Mutating a helical minibinder against Erysipelothrix flavodoxin

The starting design was a 69-residue minibinder whose two helices and C-terminal tail lay against a set of surface loops on flavodoxin from Erysipelothrix. Structures and binding effects here are computed estimates, plausible but never measured.

Target sequence: MKAVIVYWTGSGNTQIMADSIQEAIEDMDLECEYYQVSETSAEDVKDADIFFLGSPAMNDENVEEYEFRPFQDDLNPHLSGKKVVMFGSYDWGEAEWMENWKQEMNDVGAQIMDTFVVQWEPNDDQLKEIYDKTQEIMK

Starting binder sequence: SEEEERRLKEEAEEASRENFEINKERRREKRENGGEVPPELERRYEEALRKVYEAFRKAYAAAGLSYSD

Predicted complex (target, then binder):
């Protein structure tokens, strides 16, 4: 099973989460690819079996709009029947972007395995939960 | 211009990387000191984070977008 992590980060909160996911997978002696979104493209990653997709909330309702949104749009045609996990952080509001993102993934036919959502900077308990849930997903 | 947008994006990404390394040290200190961070390290983190927000605001403005993390 081929796993890929693709994320965007500004303040680093989403990157902290991505690093926990990567650590969890590598501790199982499984390979995963790990990219900030600027380092890859949908074409490069489309053949993965499971996608860990990370973006903070942008303007409360959206994934990051400059680099992640175009990547997501290009990836969507390849996600039918694929396993996805969405993750990220938000500062304000009620995590609206994640509900919108879930709807989008359902609409493209992806199988949502879980979502990892934190407000502000992830704490150690939240990172352990992300780690444990990632390993359960990768079983 | 495309060159200006690329330059501003690269500066924002560099600021993000620098802030991430400072926060790694800050988080390690927090774990080792029962939740307390040396005041100078906390100030360094806050300044680095402010630079991240400013750099992305400039890069997004150059692309006609607004930045709100």
């Amino acid at each position: 099973m081929k796993a890929v992590i693709v994320y965007w980060t500004g303040s680093g909160n989403t990157q902290i989460m991505a690093d926990s996911i990567q650590e969890a997978i590598e501790d199982m002696d499984l390979e995963c690819e790990y990219y900030q979104v600027s380092e890859t493209s949908a074409e490069d990653v489309k053949d993965a079996d499971i996608f860990f997709l990370g973006s903070p909330a942008m303007n409360d309702e959206n994934v990051e709009e400059y680099e992640f949104r175009p990547f997501q749009d290009d990836l969507n045609p390849h996600l039918s029947g694929k396993k996805v996990v969405m993750f990220g952080s938000y500062d304000w509001g009620e995590a609206e972007w994640m509900e919108n993102w879930k709807q989008e993934m359902n609409d493209v036919g992806a199988q949502i395995m879980d979502t990892f959502v934190v407000q502000w900077e992830p704490n150690d308990d939240q990172l352990k939960e992300i780690y444990d849930k990632t390993q359960e997903i990768m079983k | 211009s495309e060159e200006e947008e690329r330059r501003l994006k690269e500066e924002a990404e560099e600021a993000s990387r620098e802030n991430f390394e400072i926060n790694k040290e800050r988080r390690r200190e927090k774990r080792e000191n029962g939740g307390e961070v040396p005041p100078e390290l906390e100030r360094r983190y806050e300044e680095a984070l402010r630079k991240v927000y400013e750099a992305f605001r400039k890069a997004y403005a150059a692309a006609g977008l607004s930045y709100s993390d």

The binder's first helix ran from the target's Y66 and E67, past its G10 and S11, to its I16 and E121, making mostly polar contacts. The second helix laid L49, V52 and F56 over the target's W8, G10 and S11, and placed Y60 and A63 against the target's Y66. The tail reached the target's M58 and N59. This design was the initial reference, meaning the best so far, on which each mutant was built and against which it was judged.

The first mutant combined Y67->R and S68->Q, and the predicted effect was strongly negative. In the binder's tail, Y67 had packed against the target's W8 and M58, while S68 formed a backbone hydrogen bond with the target's N59. The mutant had no reliable placement. Trading an aromatic ring for a charge may have spoiled the packing, but either mutation could have been responsible.

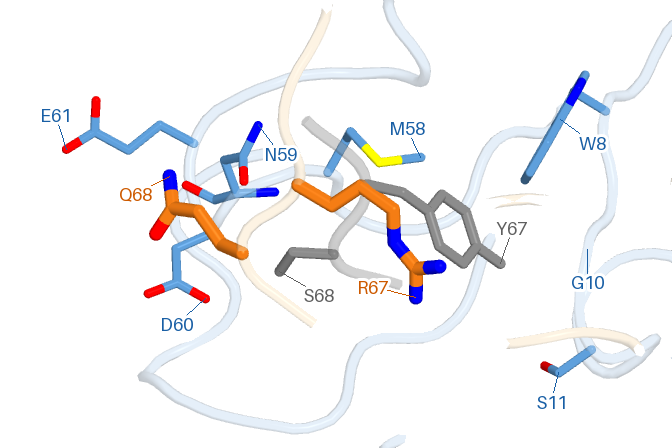
S68->Q and Y67->R laid onto the reference pose near target W8, M58 and N59, with old side chains gray, new ones orange and target residues blue. Here and below, any dashes link polar atoms that lie close in one sampled model; the text counts only contacts that most of the models share.

Y53->L with A63->S gave a much poorer predicted binder. Both lay in the second helix, where Y53 grazed the target's S11 and D91 and A63 rested on the target's Y66. No convincing complex emerged. Serine is more polar than alanine and less favorable in a helix, though its effect could not be separated from the loss of the ring.

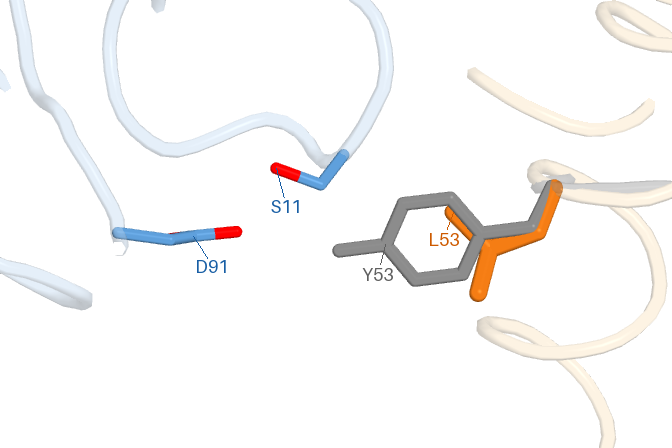
Y53->L superimposed on the reference pose, beside target S11 and D91.

Pairing Y60->R with S66->W brought a large predicted loss. The binder's Y60 had hydrogen-bonded to the target's E64 and packed against both E64 and Y66, whereas the tail's S66 only brushed the target's N59. Arginine can in principle pair with glutamate, yet this mutant, with its bulkier tail, found no dependable position.

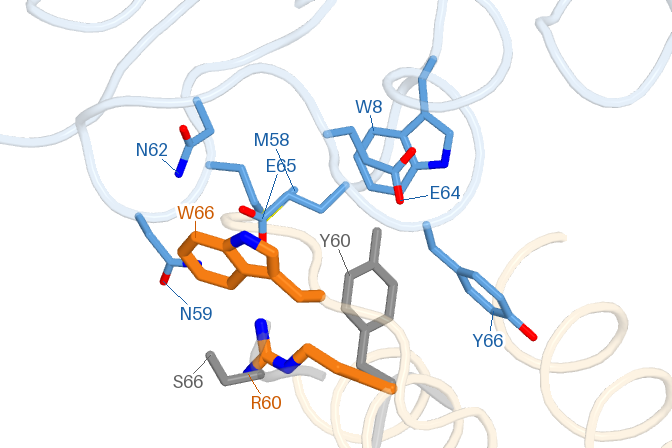
Y60->R and S66->W on the reference pose, near target N59, E64 and Y66.

N23->A and S68->M together were expected to hurt badly. Alanine could not supply the hydrogen bond from N23, in the first helix, to the target's E121, and methionine added bulk where the tail met the target's N59. The binding mode became uncertain, with neither mutation singled out.

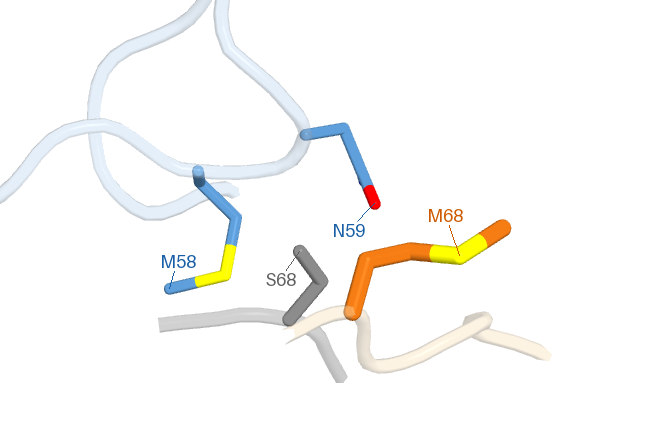
S68->M overlaid on the reference pose, next to target M58 and N59.

For K9->R with N23->I, the predicted effect was again sharply negative. The binder's K9 had formed a salt bridge with the target's E67. Arginine kept the charge, while isoleucine removed the polar group facing the target's E121. The binder could not be placed with confidence. Both mutants lacking N23 thus fared badly, although each carried a second mutation.

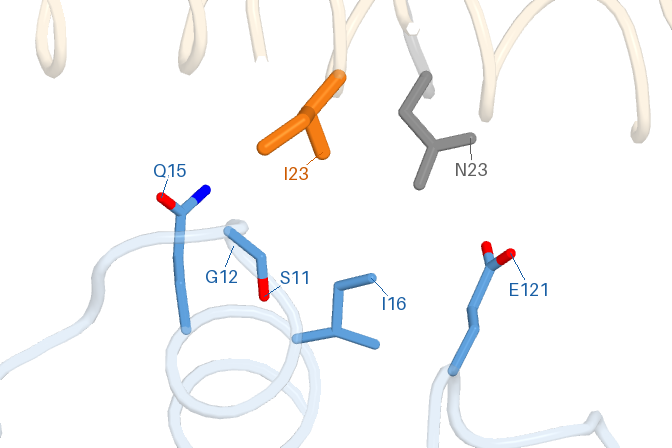
N23->I with target Q15, I16 and E121.

R50->A made essentially no difference to predicted binding and was not kept. Neither arginine nor alanine at this second-helix position made steady contact with the target, which probably explains the tolerance.

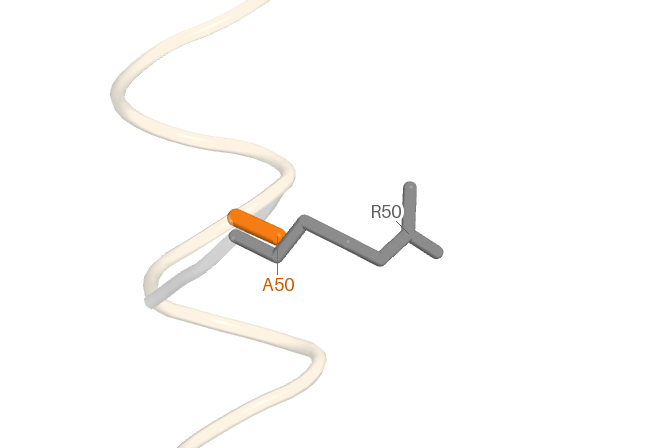
R50->A, with no target residue near enough to draw.

The mutant carrying R31->D and F56->N was a far poorer predicted binder, with no trustworthy pose. R31, in the first helix, had lightly touched the target's D124, so aspartate risked repulsion. F56, in the second, had covered the target's W8 and G10, a surface that a small polar amide would presumably cover less well. Either or both could have mattered.

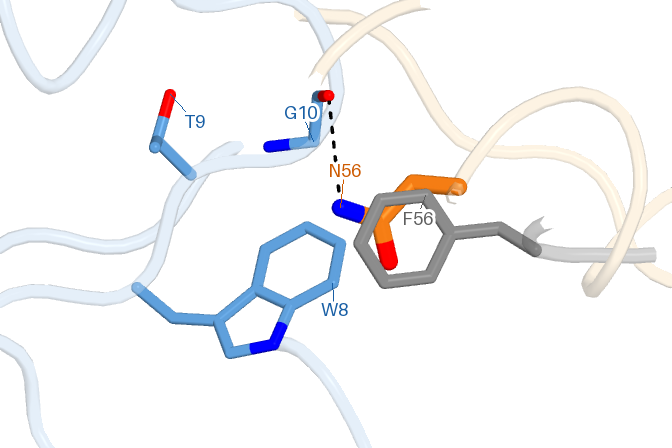
F56->N facing target W8, T9 and G10.

V52->P with D69->Y produced a steep predicted loss. The binder's V52 had packed on the target's G10, and its terminal D69 had hovered near the target's S11, P56 and D91. No arrangement was well supported. Proline lacks the backbone NH that a helix needs, making it a natural suspect, but the tyrosine may also have interfered.

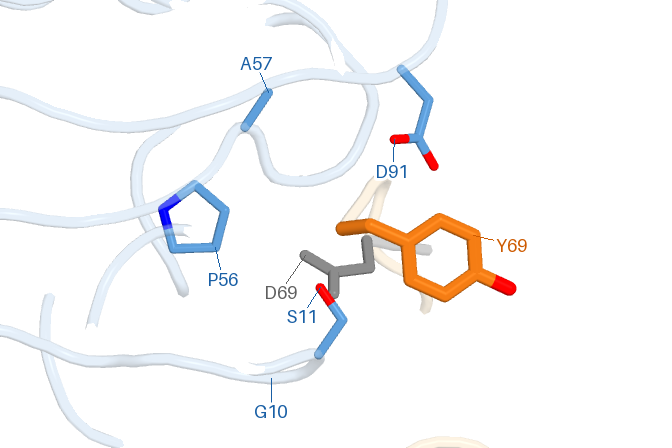
D69->Y among target G10, S11, P56, A57 and D91.

L49->I alone was expected to hurt greatly. The binder's leucine had packed against the target's S11, and its isomer left the placement unresolved. Isoleucine branches closer to the backbone, which might alter the fit or strain the helix, but the contacts did not explain so large an effect.

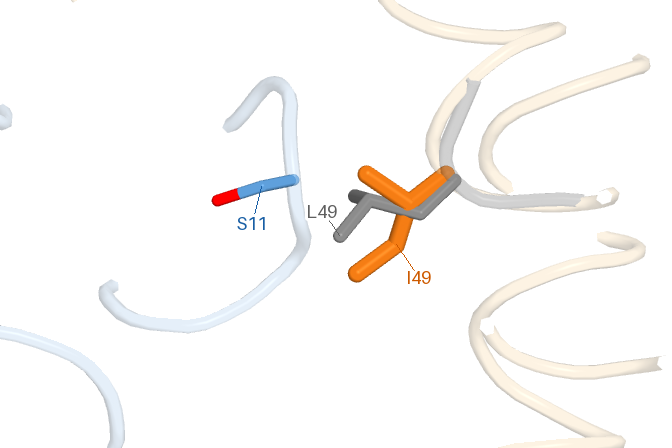
L49->I set onto the reference pose, beside target S11.

Combining Y60->T and L65->Q had a strongly negative predicted effect. Both original binder residues had packed on the target's Y66. Threonine was probably too short to reach the target's E64 as tyrosine had, and glutamine made the start of the tail more polar. The mutant had no settled pose, and the individual costs remained unknown.

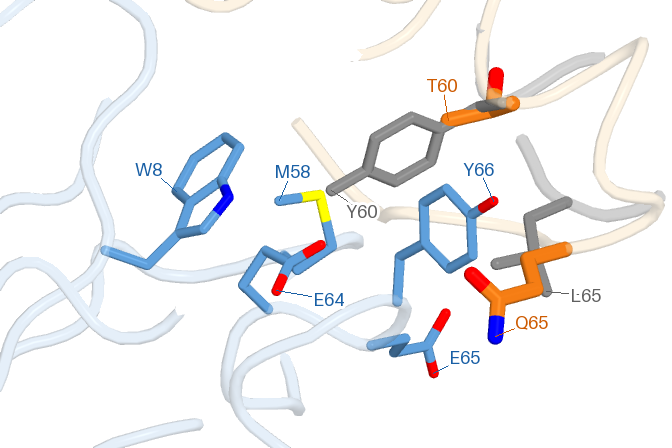
Y60->T and L65->Q on the reference pose, near target E64, E65 and Y66.

A63->G led to a large predicted loss. It removed just the methyl group that the binder had rested on the target's Y66, yet confidence in the complex collapsed. Lost nonpolar contact and a floppier helix end were both plausible causes.

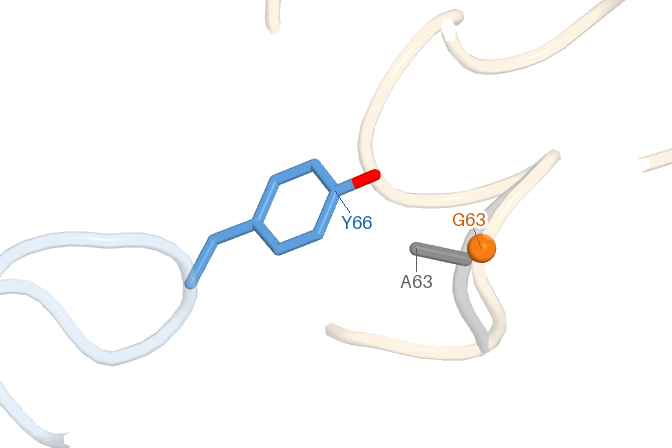
A63->G overlaid on the reference pose, next to target Y66.

E5->Q with D69->E gave a much better predicted binder, which became the reference. In the first helix, Q5 gave up the hydrogen bond E5 had made to the target's Y66 and only skimmed it. At the tail's tip, where D69 had been loosely engaged, E69 hydrogen-bonded to the side chain and backbone of the target's S11, packed on its P56 and made a backbone hydrogen bond with its D91, despite the nearby like charge. Glutamate's extra methylene may have provided the necessary reach, although neither mutation was tested alone.

Other contacts shifted too. The binder's K9 gained packing on the target's Y66, its Y53 settled onto the target's S11, and its S66 made a backbone hydrogen bond to the target's N59. Meanwhile the binder's R27 lost its salt bridge and packing with the target's E121, and its S68 stopped packing on the target's N59.

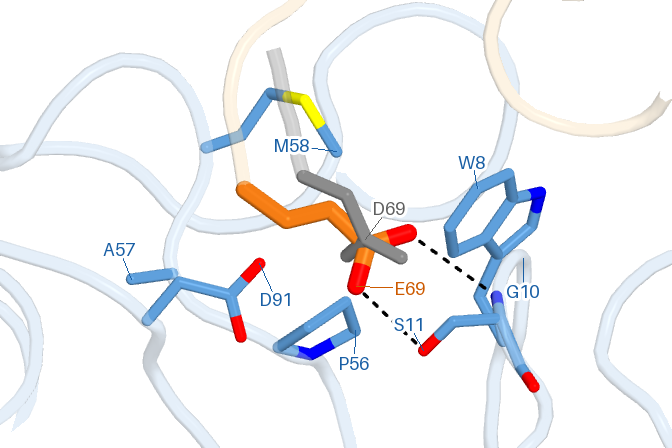
D69->E among target G10, S11, P56 and D91.

On this new reference, R26->Y had a heavily negative predicted effect. R26, in the first helix, had formed a salt bridge with the target's E121, which neutral tyrosine could not reproduce. With R27 no longer paired there, that charge may have been especially valuable, and the mutant lacked a credible pose.

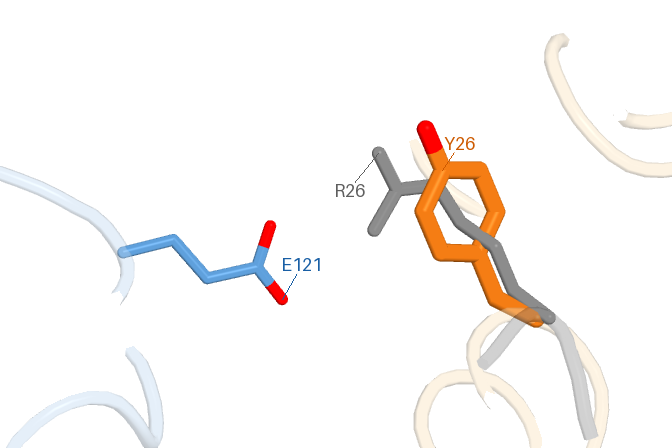
R26->Y superimposed on the reference pose, opposite target E121.

Y53->V was expected to hurt severely and left the binder's position in doubt. Its Y53 now packed on the target's S11, and a short, branched valine probably could not span the same distance.

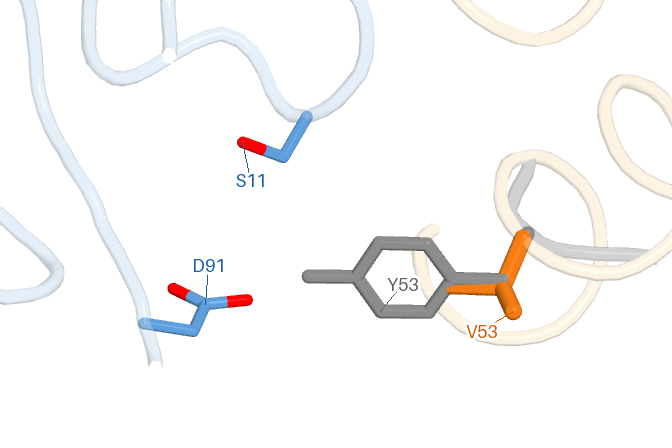
Y53->V on the reference pose, near target S11 and D91.

Y53->I with Y67->R also yielded a far poorer predicted binder, without a dependable placement. The binder lost the rings that packed on the target's S11 and M58. Leucine, valine and isoleucine had now all appeared at position 53 in losing mutants, hinting that hydrophobicity alone was insufficient, though only valine had been isolated.

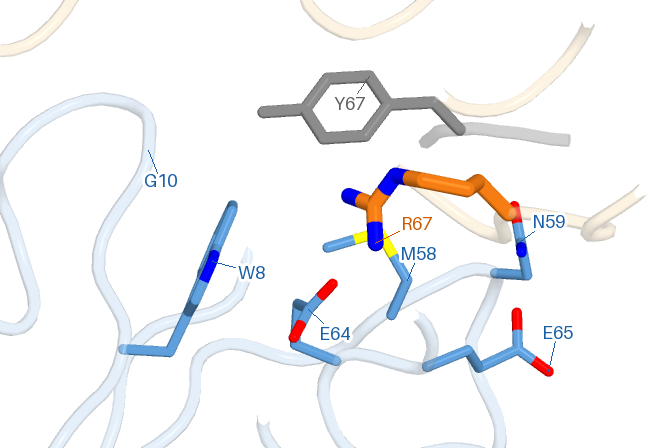
Y67->R laid onto the reference pose, near target W8, M58 and N59.

With Y60->W came a major predicted loss and no clear binding mode. The binder's tyrosine had packed on the target's Y66 while donating a hydrogen bond to its E64. Tryptophan stayed aromatic but was larger and held its donor elsewhere. Together with the arginine and threonine mutants, this suggested a need for tyrosine's particular ring and hydroxyl geometry.

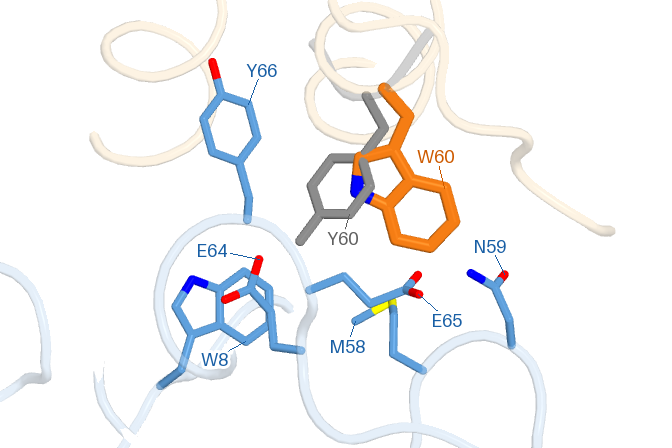
Y60->W overlaid on the reference pose, beside target E64 and Y66.

The predicted effect of Y67->N was strongly negative, and the complex could not be modelled convincingly. The binder's ring had lain against the target's M58. Like the arginine tried before, asparagine was probably too polar a partner for methionine, and here no second mutation clouded the comparison.

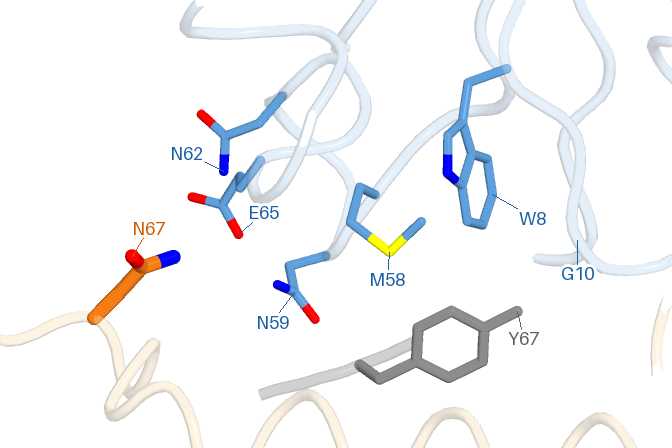
Y67->N on the reference pose, near target W8, M58 and N59.

A63->V brought a clear predicted gain and was kept. The binder's valine packed on the target's Y66 just as alanine had, presumably covering more of the ring. That reading agreed with the losses for glycine and the serine-containing mutant. Although valine is less helix-friendly than alanine, the extra nonpolar surface seemed to outweigh any cost at the helix end.

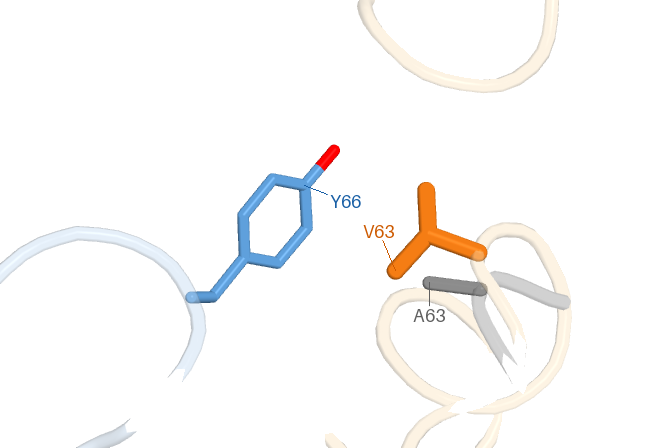
A63->V against target Y66.

The best design overall therefore carried E5->Q, A63->V and D69->E. It was a far better predicted binder than the start, with a confidently modelled interface.

Final binder sequence: SEEEQRRLKEEAEEASRENFEINKERRREKRENGGEVPPELERRYEEALRKVYEAFRKAYAAVGLSYSE

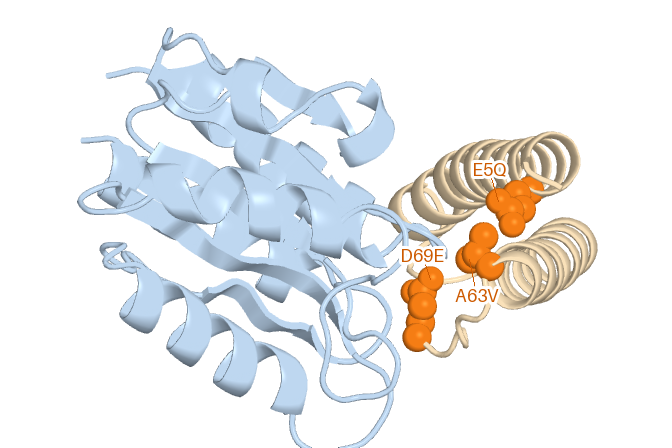
The whole final complex, with the target pale blue, the binder pale orange and the side chains that differ from the start as orange spheres.

For this target, the predictions favored close nonpolar packing bordered by well-placed polar groups. Over the target's G10 and S11, they favored leucine at binder position 49 and tyrosine at 53, with V52 and F56 also covering that loop. The target's Y66 was best served by valine at 63 and by tyrosine at 60, which also reached the target's E64, while the target's M58 suited tyrosine at 67. A positive charge at 26 was favored opposite the target's E121. Glutamate at 69, reaching the target's S11, was favored in combination with glutamine at 5. Support for keeping the binder's K9, N23, V52, F56, L65 and S68 came only from contacts and double mutants. The predictions argued against removing the interface rings, stripping position 63 to glycine, or assuming that similar side chains, such as isoleucine at 49 or tryptophan at 60, would fit equally well.